Side-chain chemistry of a minibinder against the toxin RelE

How does a small protein cover a surface where oily and charged side chains sit shoulder to shoulder? Burying the oily ones is favorable, but it risks stripping water from charges that then need a partner. That is the problem at this site on the addiction module toxin RelE from Pseudomonadota, formed by a strand, two helices and the loop between those helices.

The target sequence is: MRVLFRPEARAELLDAQAWYEAQAVGLGLEFARAFDAALQSACRNPDGFAEVEEGCRRVVLRRFPYSLYDRVAGGTLWVLAVFHHRRPPSARQGRG

The starting design, a helical minibinder of 91 residues, is: GKSEEEARRIVERLMALGPLAFRRAFKRLARRFLRRHPDADPRIRRLARLAIEFIDGILDRQADPPYGIEDFYLARKDLFRVIALRVALAE

Backbone model:
């Protein structure tokens, strides 16, 4: 499974990791590990998560109030958004 | 430890490397720190160990064909910069 990031999703991941690392030494790394675990789970189970729109899945991160939003097509997983749970769904519209 | 200016310079060189060269150089920096500074701040020592383990896990998953590796590296770049700076300043 190939993994690609929308530019917006990459920025959201970078921002979350930096924010958590500023809160405590090593917390950004813990966030990165939780994100990777969610990503691996999404790659291994292409049909195993709830769709929030046609073809778009939501995978909740452990320990952190964030979700990975993704779409799988043609052997590629596209990371569409990395959102804090209080962020409205409209913020990811148009990302495919 | 290193001066702030020297630490920043070391980190800038690391961040200018490509994904494979960066991973090797970062691990070398972190391993040298752990070997040479057993009495450094325990939080920074733990961070260095965890960062090496994290990079090793990525290498294992991305030792196969190089699809997605550049995007994965770019998604970690700012985090690694902060960690590398903390390690260099604690050295």
């Amino acid at each position: 499974m190939r993994v690609l990031f929308r530019p917006e999703a990459r920025a959201e991941l970078l921002d979350a990791q930096a924010w958590y690392e500023a809160q405590a030494v090593g917390l950004g790394l813990e966030f990165a590990r939780a994100f990777d675990a969610a990503l691996q789970s999404a790659c291994r189970n292409p049909d195993g998560f709830a769709e929030v729109e046609e073809g778009c899945r939501r995978v909740v991160l452990r320990r952190f109030p964030y979700s990975l939003y993704d779409r799988v097509a043609g052997g590629t997983l596209w990371v569409l958004a990395v959102f804090h749970h209080r962020r409205p769904p409209s913020a990811r519209q148009g990302r495919g | 430890g290193k001066s702030e200016e020297e630490a920043r310079r070391i980190v800038e060189r690391l961040m200018a490397l490509g994904p494979l060269a960066f991973r090797r150089a970062f691990k070398r920096l972190a391993r040298r720190f752990l070997r040479r500074h057993p009495d450094a701040d325990p939080r920074i020592r733990r961070l260095a160990r965890l960062a090496i383990e994290f990079i090793d896990g990525i290498l294992d998953r991305q030792a196969d064909p190089p699809y997605g590796i550049e995007d994965f590296y770019l998604a970690r770049k700012d985090l690694f910069r902060v960690i590398a700076l903390r390690v260099a300043l604690a050295e």

Nothing here is measured at the bench: structures and outcomes alike are computed. Each trial alters the working design, meaning the best variant so far, and is compared with it.

Would a variant with glutamate in place of Tyr67 and asparagine in place of Asp71 bind the target better or worse than the working design? Both sit in the binder's fourth helix, where Tyr67 grazes target Val3 and Asp71 grazes target Val3, Leu4 and Arg10. Worse, the prediction says. The variant has no reliable bound pose, and this trial alone cannot divide the blame between the mutations.

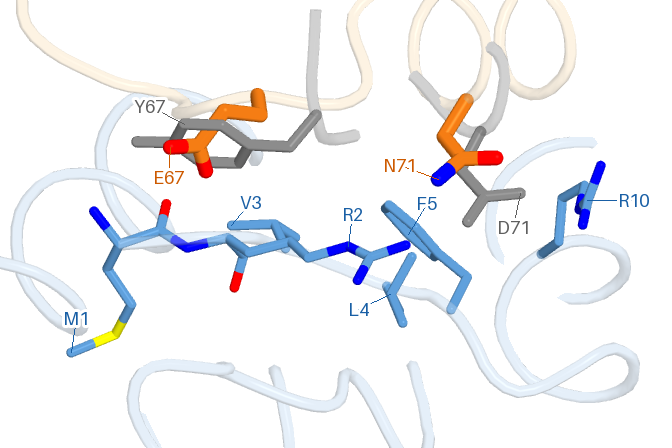
Glutamate in place of Tyr67 and asparagine in place of Asp71, old side chains gray and new ones orange, with target Val3, Leu4 and Arg10 in blue. These views use one predicted model apiece and draw its polar contacts as dashes; the description keeps to bonds found in a majority of the models.

Does asparagine in place of Asp71, on its own, strengthen or weaken binding? It removes the charge from a side chain that brushes target Val3, Leu4 and Arg10. It is predicted to weaken binding. With the pose uncertain, a lost attraction to Arg10 is only a guess, and does not establish that the position needs a charge.

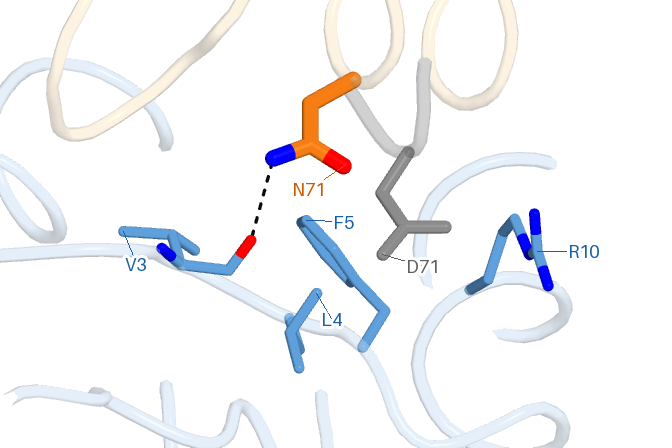
Asparagine in place of Asp71, with target Val3, Leu4, Phe5 and Arg10.

Would glutamate in place of Arg86 be an upgrade? This fourth-helix arginine lies against target Glu21 and Val25, forming a salt bridge with Glu21 and a hydrogen bond to its backbone. No, it is a large predicted downgrade. No dependable pose emerges, probably because attraction to Glu21 turns into repulsion.

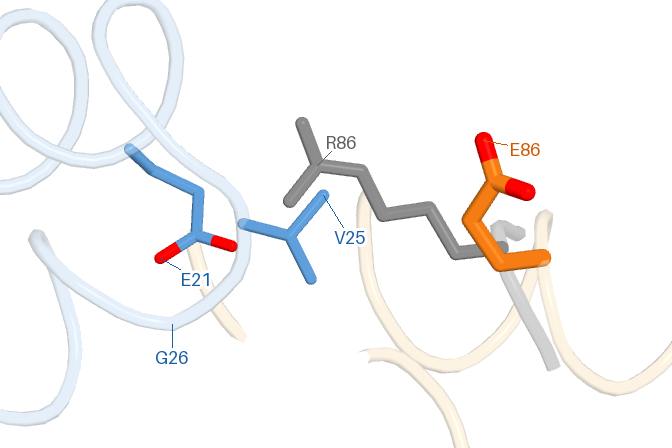
Glutamate in place of Arg86, laid onto the earlier design's pose, with target Glu21, Val25 and Gly26.

How does aspartate in place of Arg86, the same partner of target Glu21 and Val25, affect complex formation? The complex is predicted to be strongly disfavored, and its geometry is unresolved. Both acids fare badly, which suggests that shortening the side chain cannot relieve the charge mismatch or replace arginine's hydrogen bond.

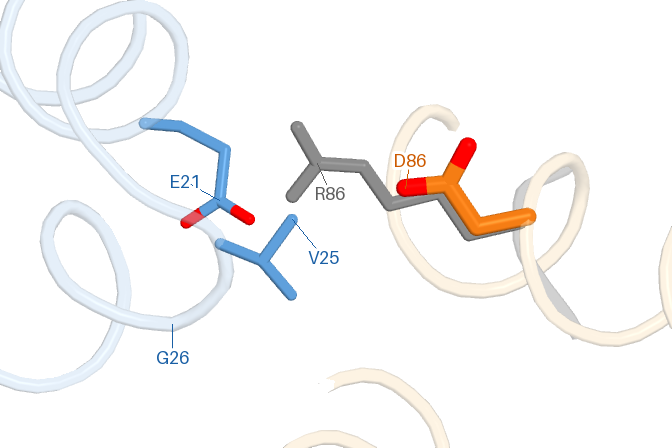
Aspartate in place of Arg86, with target Glu21, Val25 and Gly26.

Would the design bind better or worse with only glutamate in place of Tyr67? The tyrosine makes just a glancing contact with target Val3. Predicted binding is far worse, with no trustworthy pose. A carboxylate may suit this largely oily strand much less than a ring does. The contacts do not explain why the loss is milder when asparagine occupies binder position 71.

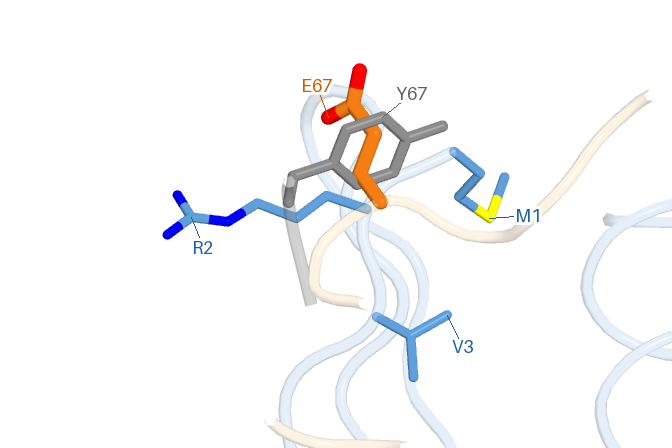
Glutamate in place of Tyr67, with target Met1, Arg2 and Val3.

Does tryptophan in place of both Leu50 and Leu74 strengthen or weaken binding? Leu50, in the binder's third helix, hydrogen-bonds through its backbone to target Arg33, while Leu74, in the fourth, rests on target Arg10. The pair is predicted to weaken binding greatly, and the binder cannot be placed reliably. Either bulky ring could crowd the interface or disturb the binder's own helices.

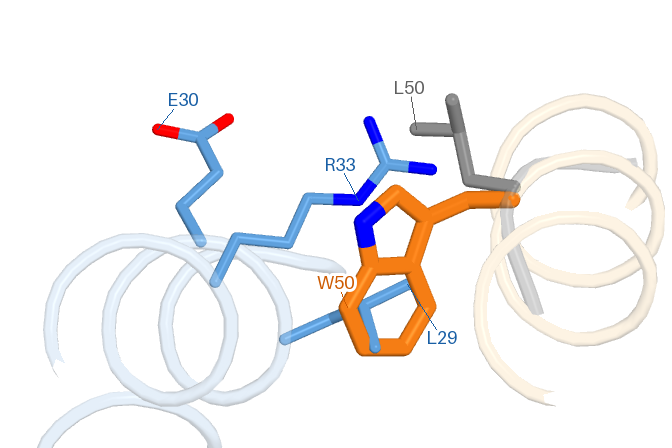
Tryptophan in place of Leu50, laid onto the earlier design's pose, with target Leu29, Glu30 and Arg33.

Suppose serine goes in place of Phe72, a fourth-helix residue that just reaches target Asp36. Is that an upgrade? No, it is modelled as a severe downgrade, without a settled pose. A small polar side chain plausibly removes nonpolar bulk needed by the interface or the binder's fold, though the faint original contact hardly accounts for so large a loss.

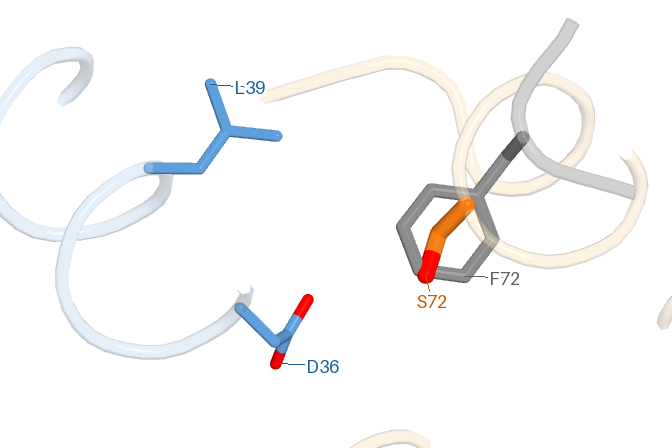
Serine in place of Phe72, with target Asp36 and Leu39.

What does leucine in place of Asp71 do to complex formation? The aspartate skims target Val3, Leu4 and Arg10. The prediction strongly disfavors the complex and offers no firm pose. Despite the oily neighbors, a branched hydrocarbon may fit poorly where the strand's backbone and Arg10 present polar groups.

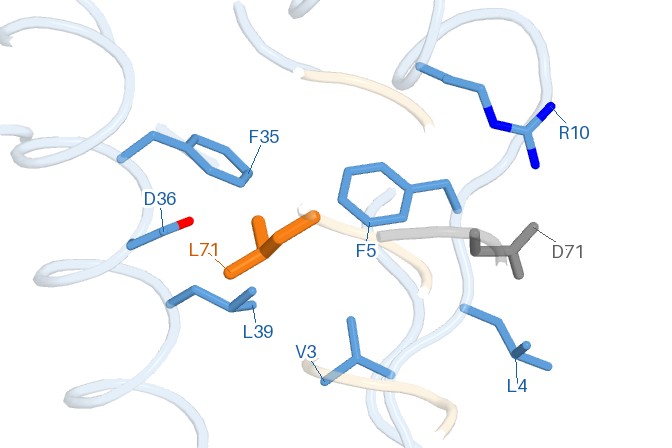
Leucine in place of Asp71, laid onto the earlier design's pose, with target Val3, Leu4, Phe5 and Arg10.

Would a variant with tyrosine in place of Asp71, beside the same target strand and Arg10, bind better or worse than the working design? Far worse, by prediction. Its contacts cannot be assigned, but the rigid ring may be too large for this spot, even with a polar hydroxyl at its tip.

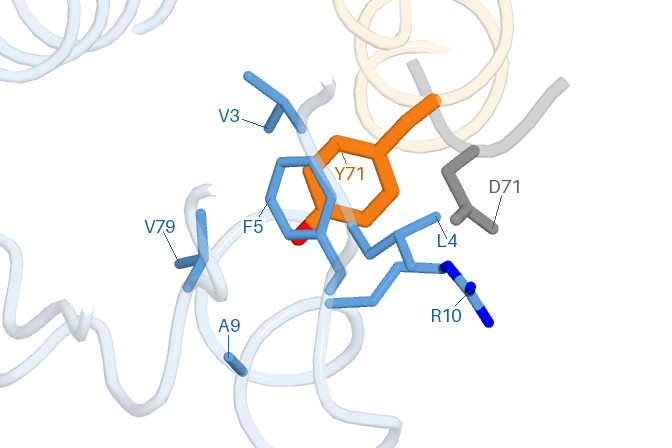
Tyrosine in place of Asp71, laid onto the earlier design's pose, with target Val3, Leu4, Phe5 and Arg10.

Does histidine in place of Val82 strengthen or weaken binding? This fourth-helix valine lightly touches target Glu21. Computed binding weakens sharply, and the pose becomes doubtful. Position 82 is a helical turn from binder Arg86, so the larger ring might disturb that arginine's pairing with Glu21.

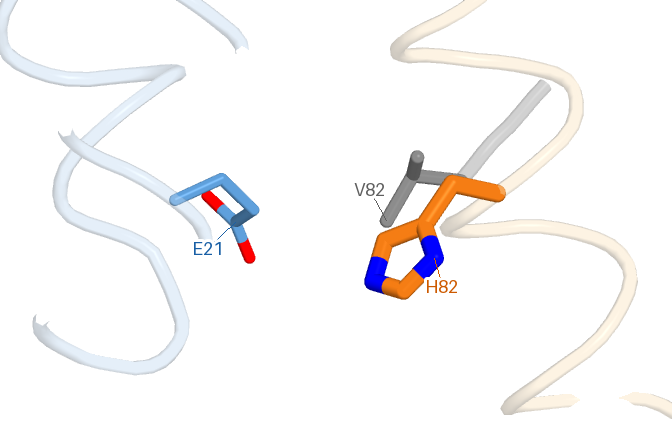
Histidine in place of Val82, with target Glu21.

Would isoleucine in place of Gly68, with glutamine in place of Ala75, be an upgrade? Both are in the fourth helix, where Gly68 has no lasting target contact and the backbone of Ala75 hydrogen-bonds to target Gln17. No, the predicted downgrade is large, and no clear pose results. Both mutations enlarge very small residues, so crowding is plausible, but neither is tested separately.

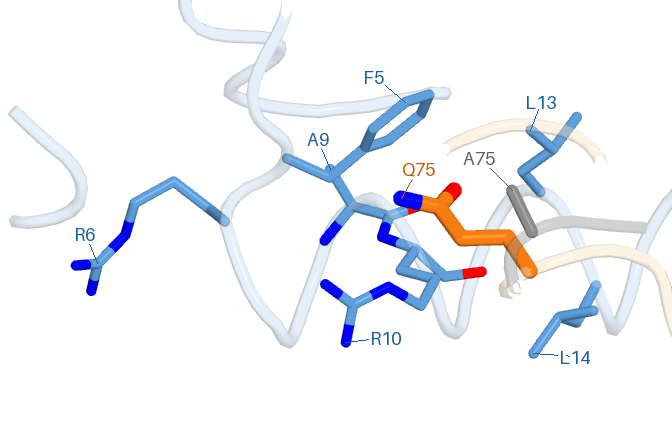
Glutamine in place of Ala75, laid onto the earlier design's pose, with target Phe5, Arg10, Leu13 and Leu14.

How does the complex respond to tyrosine in place of Arg46, a third-helix residue that grazes target Glu30? Its formation is predicted to be disfavored, so the starting sequence remains the working design. The pose is uncertain, but losing a positive charge near Glu30 is a reasonable explanation, since opposite charges attract even without close packing.

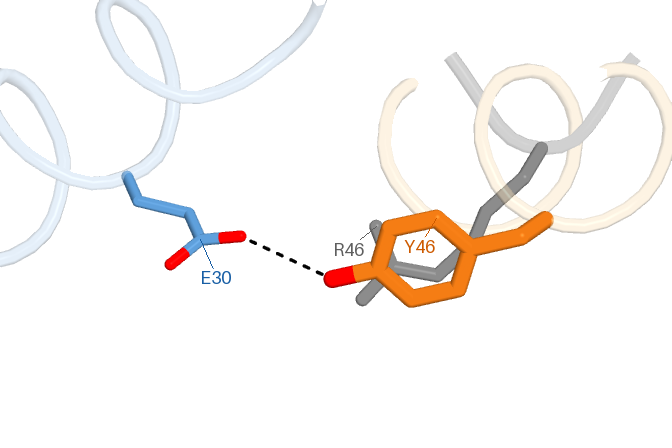
Tyrosine in place of Arg46, with target Glu30.

Would a variant with aspartate in place of Pro65 and histidine in place of Arg76 hold the target better or worse than the working design? Pro65 lies in a binder loop without a persistent target contact. Arg76, in the fourth helix, hydrogen-bonds to target Gln17, lies against Gln17 and Ala32, and forms a salt bridge with Asp36. Predicted binding is better, and both mutations enter the working design.

His76 keeps only the hydrogen bond to Gln17, Asp65 has no regular partner, and binder Leu47 leaves target Val25. These contacts do not explain the gain, and neither mutation can be credited alone.

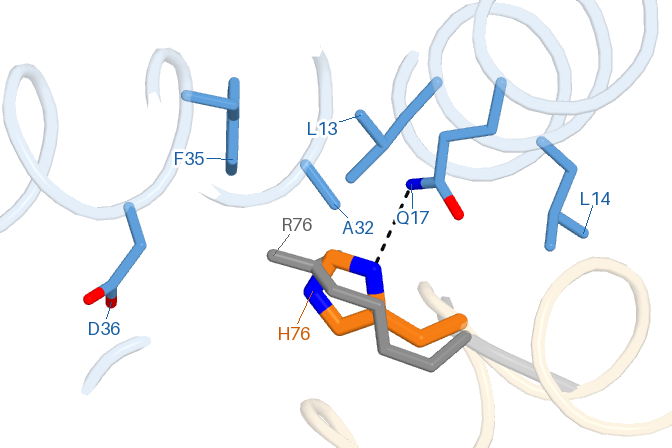
Histidine in place of Arg76, with target Gln17, Ala32 and Asp36.

Does serine in place of Arg61 strengthen or weaken binding? In the working design, this third-helix arginine forms a salt bridge with target Asp36 and leans on Gln40. The mutation is predicted to weaken binding greatly, leaving no credible pose. Serine has neither the reach nor the charge of arginine, which may matter especially now that binder position 76 no longer pairs with Asp36.

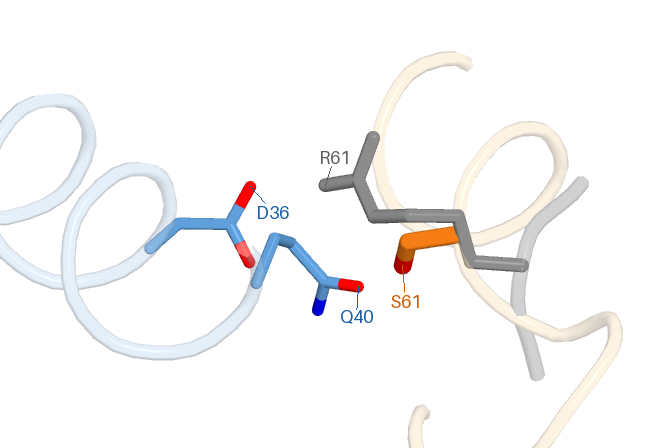
Serine in place of Arg61, laid onto the earlier design's pose, with target Asp36 and Gln40.

Suppose glutamine goes in place of Asp71, which still only brushes target Val3, Leu4 and Arg10. Is that an upgrade? Yes, a predicted upgrade, and it is carried forward. Gln71 settles against target Leu4 and Phe5, while binder Arg43 gains contact with target Val25. Glutamine may succeed by reaching farther than aspartate or asparagine while being more flexible and polar than leucine or tyrosine. Those other replacements are made in the starting design, however, so the comparison is imperfect.

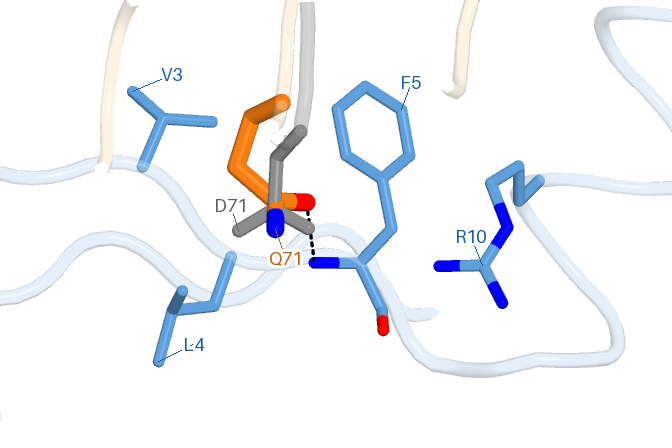
Glutamine in place of Asp71, with target Val3, Leu4, Phe5 and Arg10.

What does methionine in place of Phe72 do to complex formation? In the working design, the phenylalanine has no consistent target contact. The complex is predicted to be favored, and the mutation is kept. Met72 nestles against target Val3, Phe5 and Leu39. Its flexible, oily chain probably reaches a patch that the stiff ring misses and that serine is too small and polar to cover.

Elsewhere, binder Asp65 gains a salt bridge with target Arg2, and binder Arg86 gains packing against target Glu21. The improvement comes even though binder His76 loses its hydrogen bond to target Gln17 and binder Arg46 approaches the like charge of target Arg33.

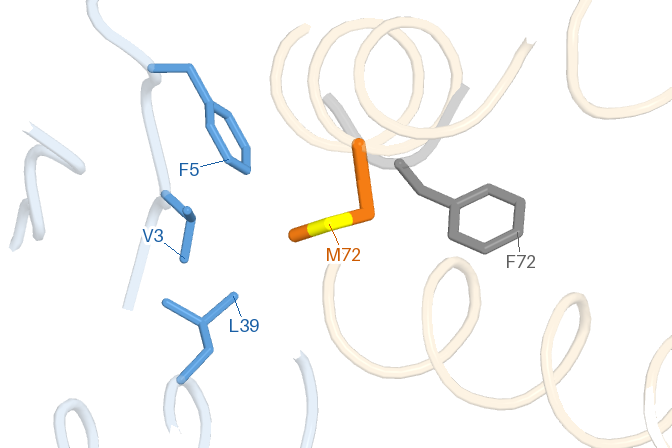
Methionine in place of Phe72, with target Val3, Phe5 and Leu39.

With phenylalanine in place of Gln71, would the design bind better or worse? With Met72 beside it, the glutamine now only skims target Val3, Leu4, Phe5 and Arg10. Far worse is the prediction, so glutamine stays. Phe71 lies against Arg10 rather than the strand. Binder Leu47 shifts from target Leu29 to Val25, and binder Phe54 loses target Asp36, although His76 regains its bond to target Gln17. The ring seems to unsettle the wider interface, in keeping with tyrosine's poor showing here.

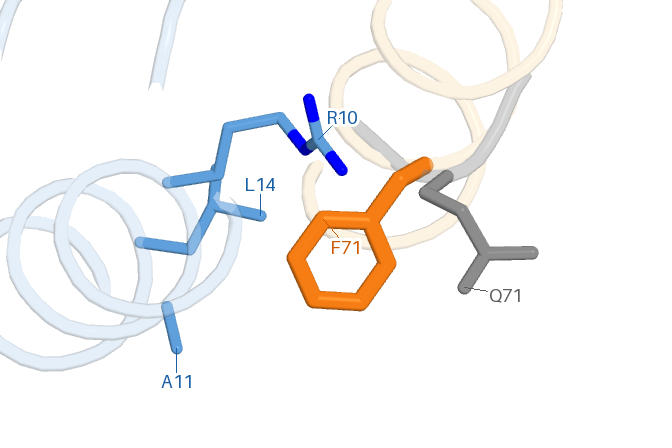
Phenylalanine in place of Gln71, the old binder laid onto the new pose, with target Arg10, Ala11 and Leu14.

Do tyrosine in place of Leu47 and methionine in place of Phe54 strengthen or weaken binding? Both third-helix residues touch target Leu29, and Phe54 also covers Ala32, Arg33 and Asp36. Together the mutations are predicted to weaken binding greatly, and neither is kept. Tyr47 hydrogen-bonds to target Glu21 and contacts Val25, Gly26 and Leu29, while Met54 retains the ring's partners except Asp36.

Binder His76 recovers its bond to target Gln17 and binder Arg46 moves off target Arg33, but binder Arg43 loses Val25 and binder Arg86 loses its bond to the Glu21 backbone. Tyrosine may intrude on Arg43 and Arg86, or methionine may cover the helix less well; the trial cannot separate these effects.

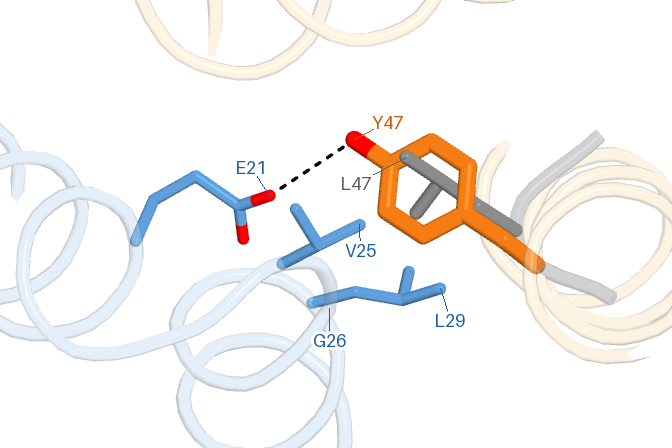
Tyrosine in place of Leu47, with target Glu21, Val25, Gly26 and Leu29.

Would valine in place of Ala25, with tyrosine in place of Phe54, be an upgrade? Ala25, in the binder's second helix, has no stable target contact, while Phe54 spans target Leu29, Ala32, Arg33 and Asp36. No, the computed downgrade is large, and the working design stands. The new valine likewise makes no lasting contact, and Tyr54 keeps the ring's partners while adding a hydrogen bond to Asp36.

Binder Leu47 gains target Val25, and binder His76 gains target Gln17 and Ala32. However, binder Arg46 loses a salt bridge with target Glu30, and binder Arg61 loses a hydrogen bond to target Gln40. The hydroxyl may disturb these polar pairings, or the valine may strain the binder's fold.

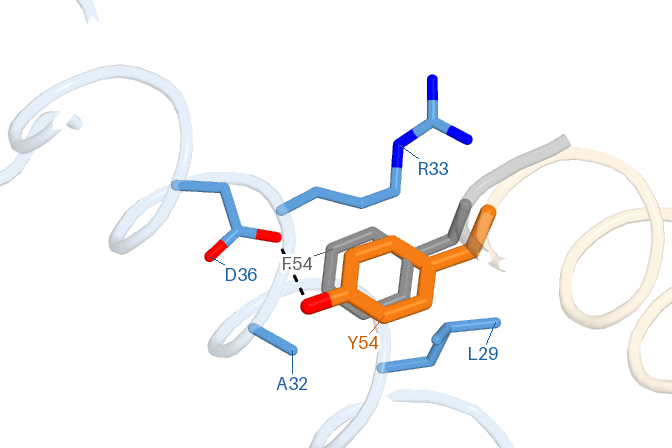
Tyrosine in place of Phe54, with target Leu29, Ala32, Arg33 and Asp36.

Which design ranks best overall? It carries aspartate in place of Pro65, glutamine in place of Asp71, methionine in place of Phe72 and histidine in place of Arg76. It is predicted to bind far better than the start, with a confidently modelled interface.

Its sequence is: GKSEEEARRIVERLMALGPLAFRRAFKRLARRFLRRHPDADPRIRRLARLAIEFIDGILDRQADDPYGIEQMYLAHKDLFRVIALRVALAE

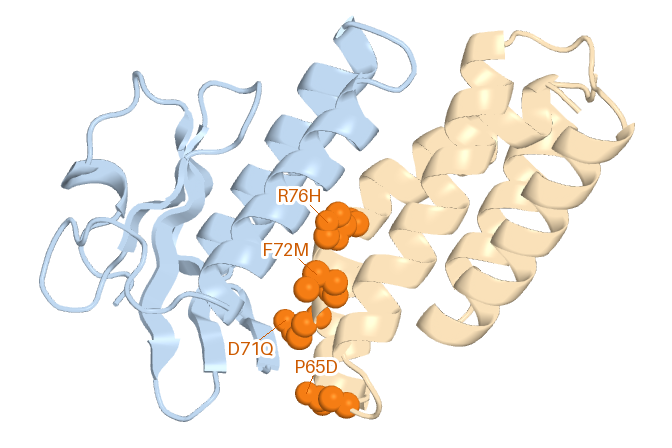
The whole final complex, target pale blue and binder pale orange, with side chains that differ from the start as orange spheres.

What does this target want from a binder? The predictions favor a closely fitted nonpolar center: flexible Met72 against target Val3, Phe5 and Leu39, and the plain ring of Phe54 across target Leu29, Ala32, Arg33 and Asp36. Binder Leu47, Leu79 and Ile83 also gather around target Leu29, although the latter two are never varied. Along the target's strand, the favored residues are aromatic Tyr67 against Leu4, small Ala75 against Phe5, and a slender, polar glutamine at binder position 71.

Around that center, the predictions favor complementary charges: binder Arg86 with target Glu21, Arg61 with Asp36, and Arg46 with Glu30. Binder Asp65 also pairs with target Arg2, though its separate worth is untested. The predictions argue against acids at binder positions 67 and 86, serine at 61 or 72, tyrosine at 46, histidine at 82, and asparagine, leucine or an aromatic ring at 71. Extra bulk at 47, 50, 54, 68, 74 or 75 is suspect too, on the evidence of paired mutations only. In these models, a variant that gains a hydrogen bond can still fare far worse when the surrounding arginines lose their contacts.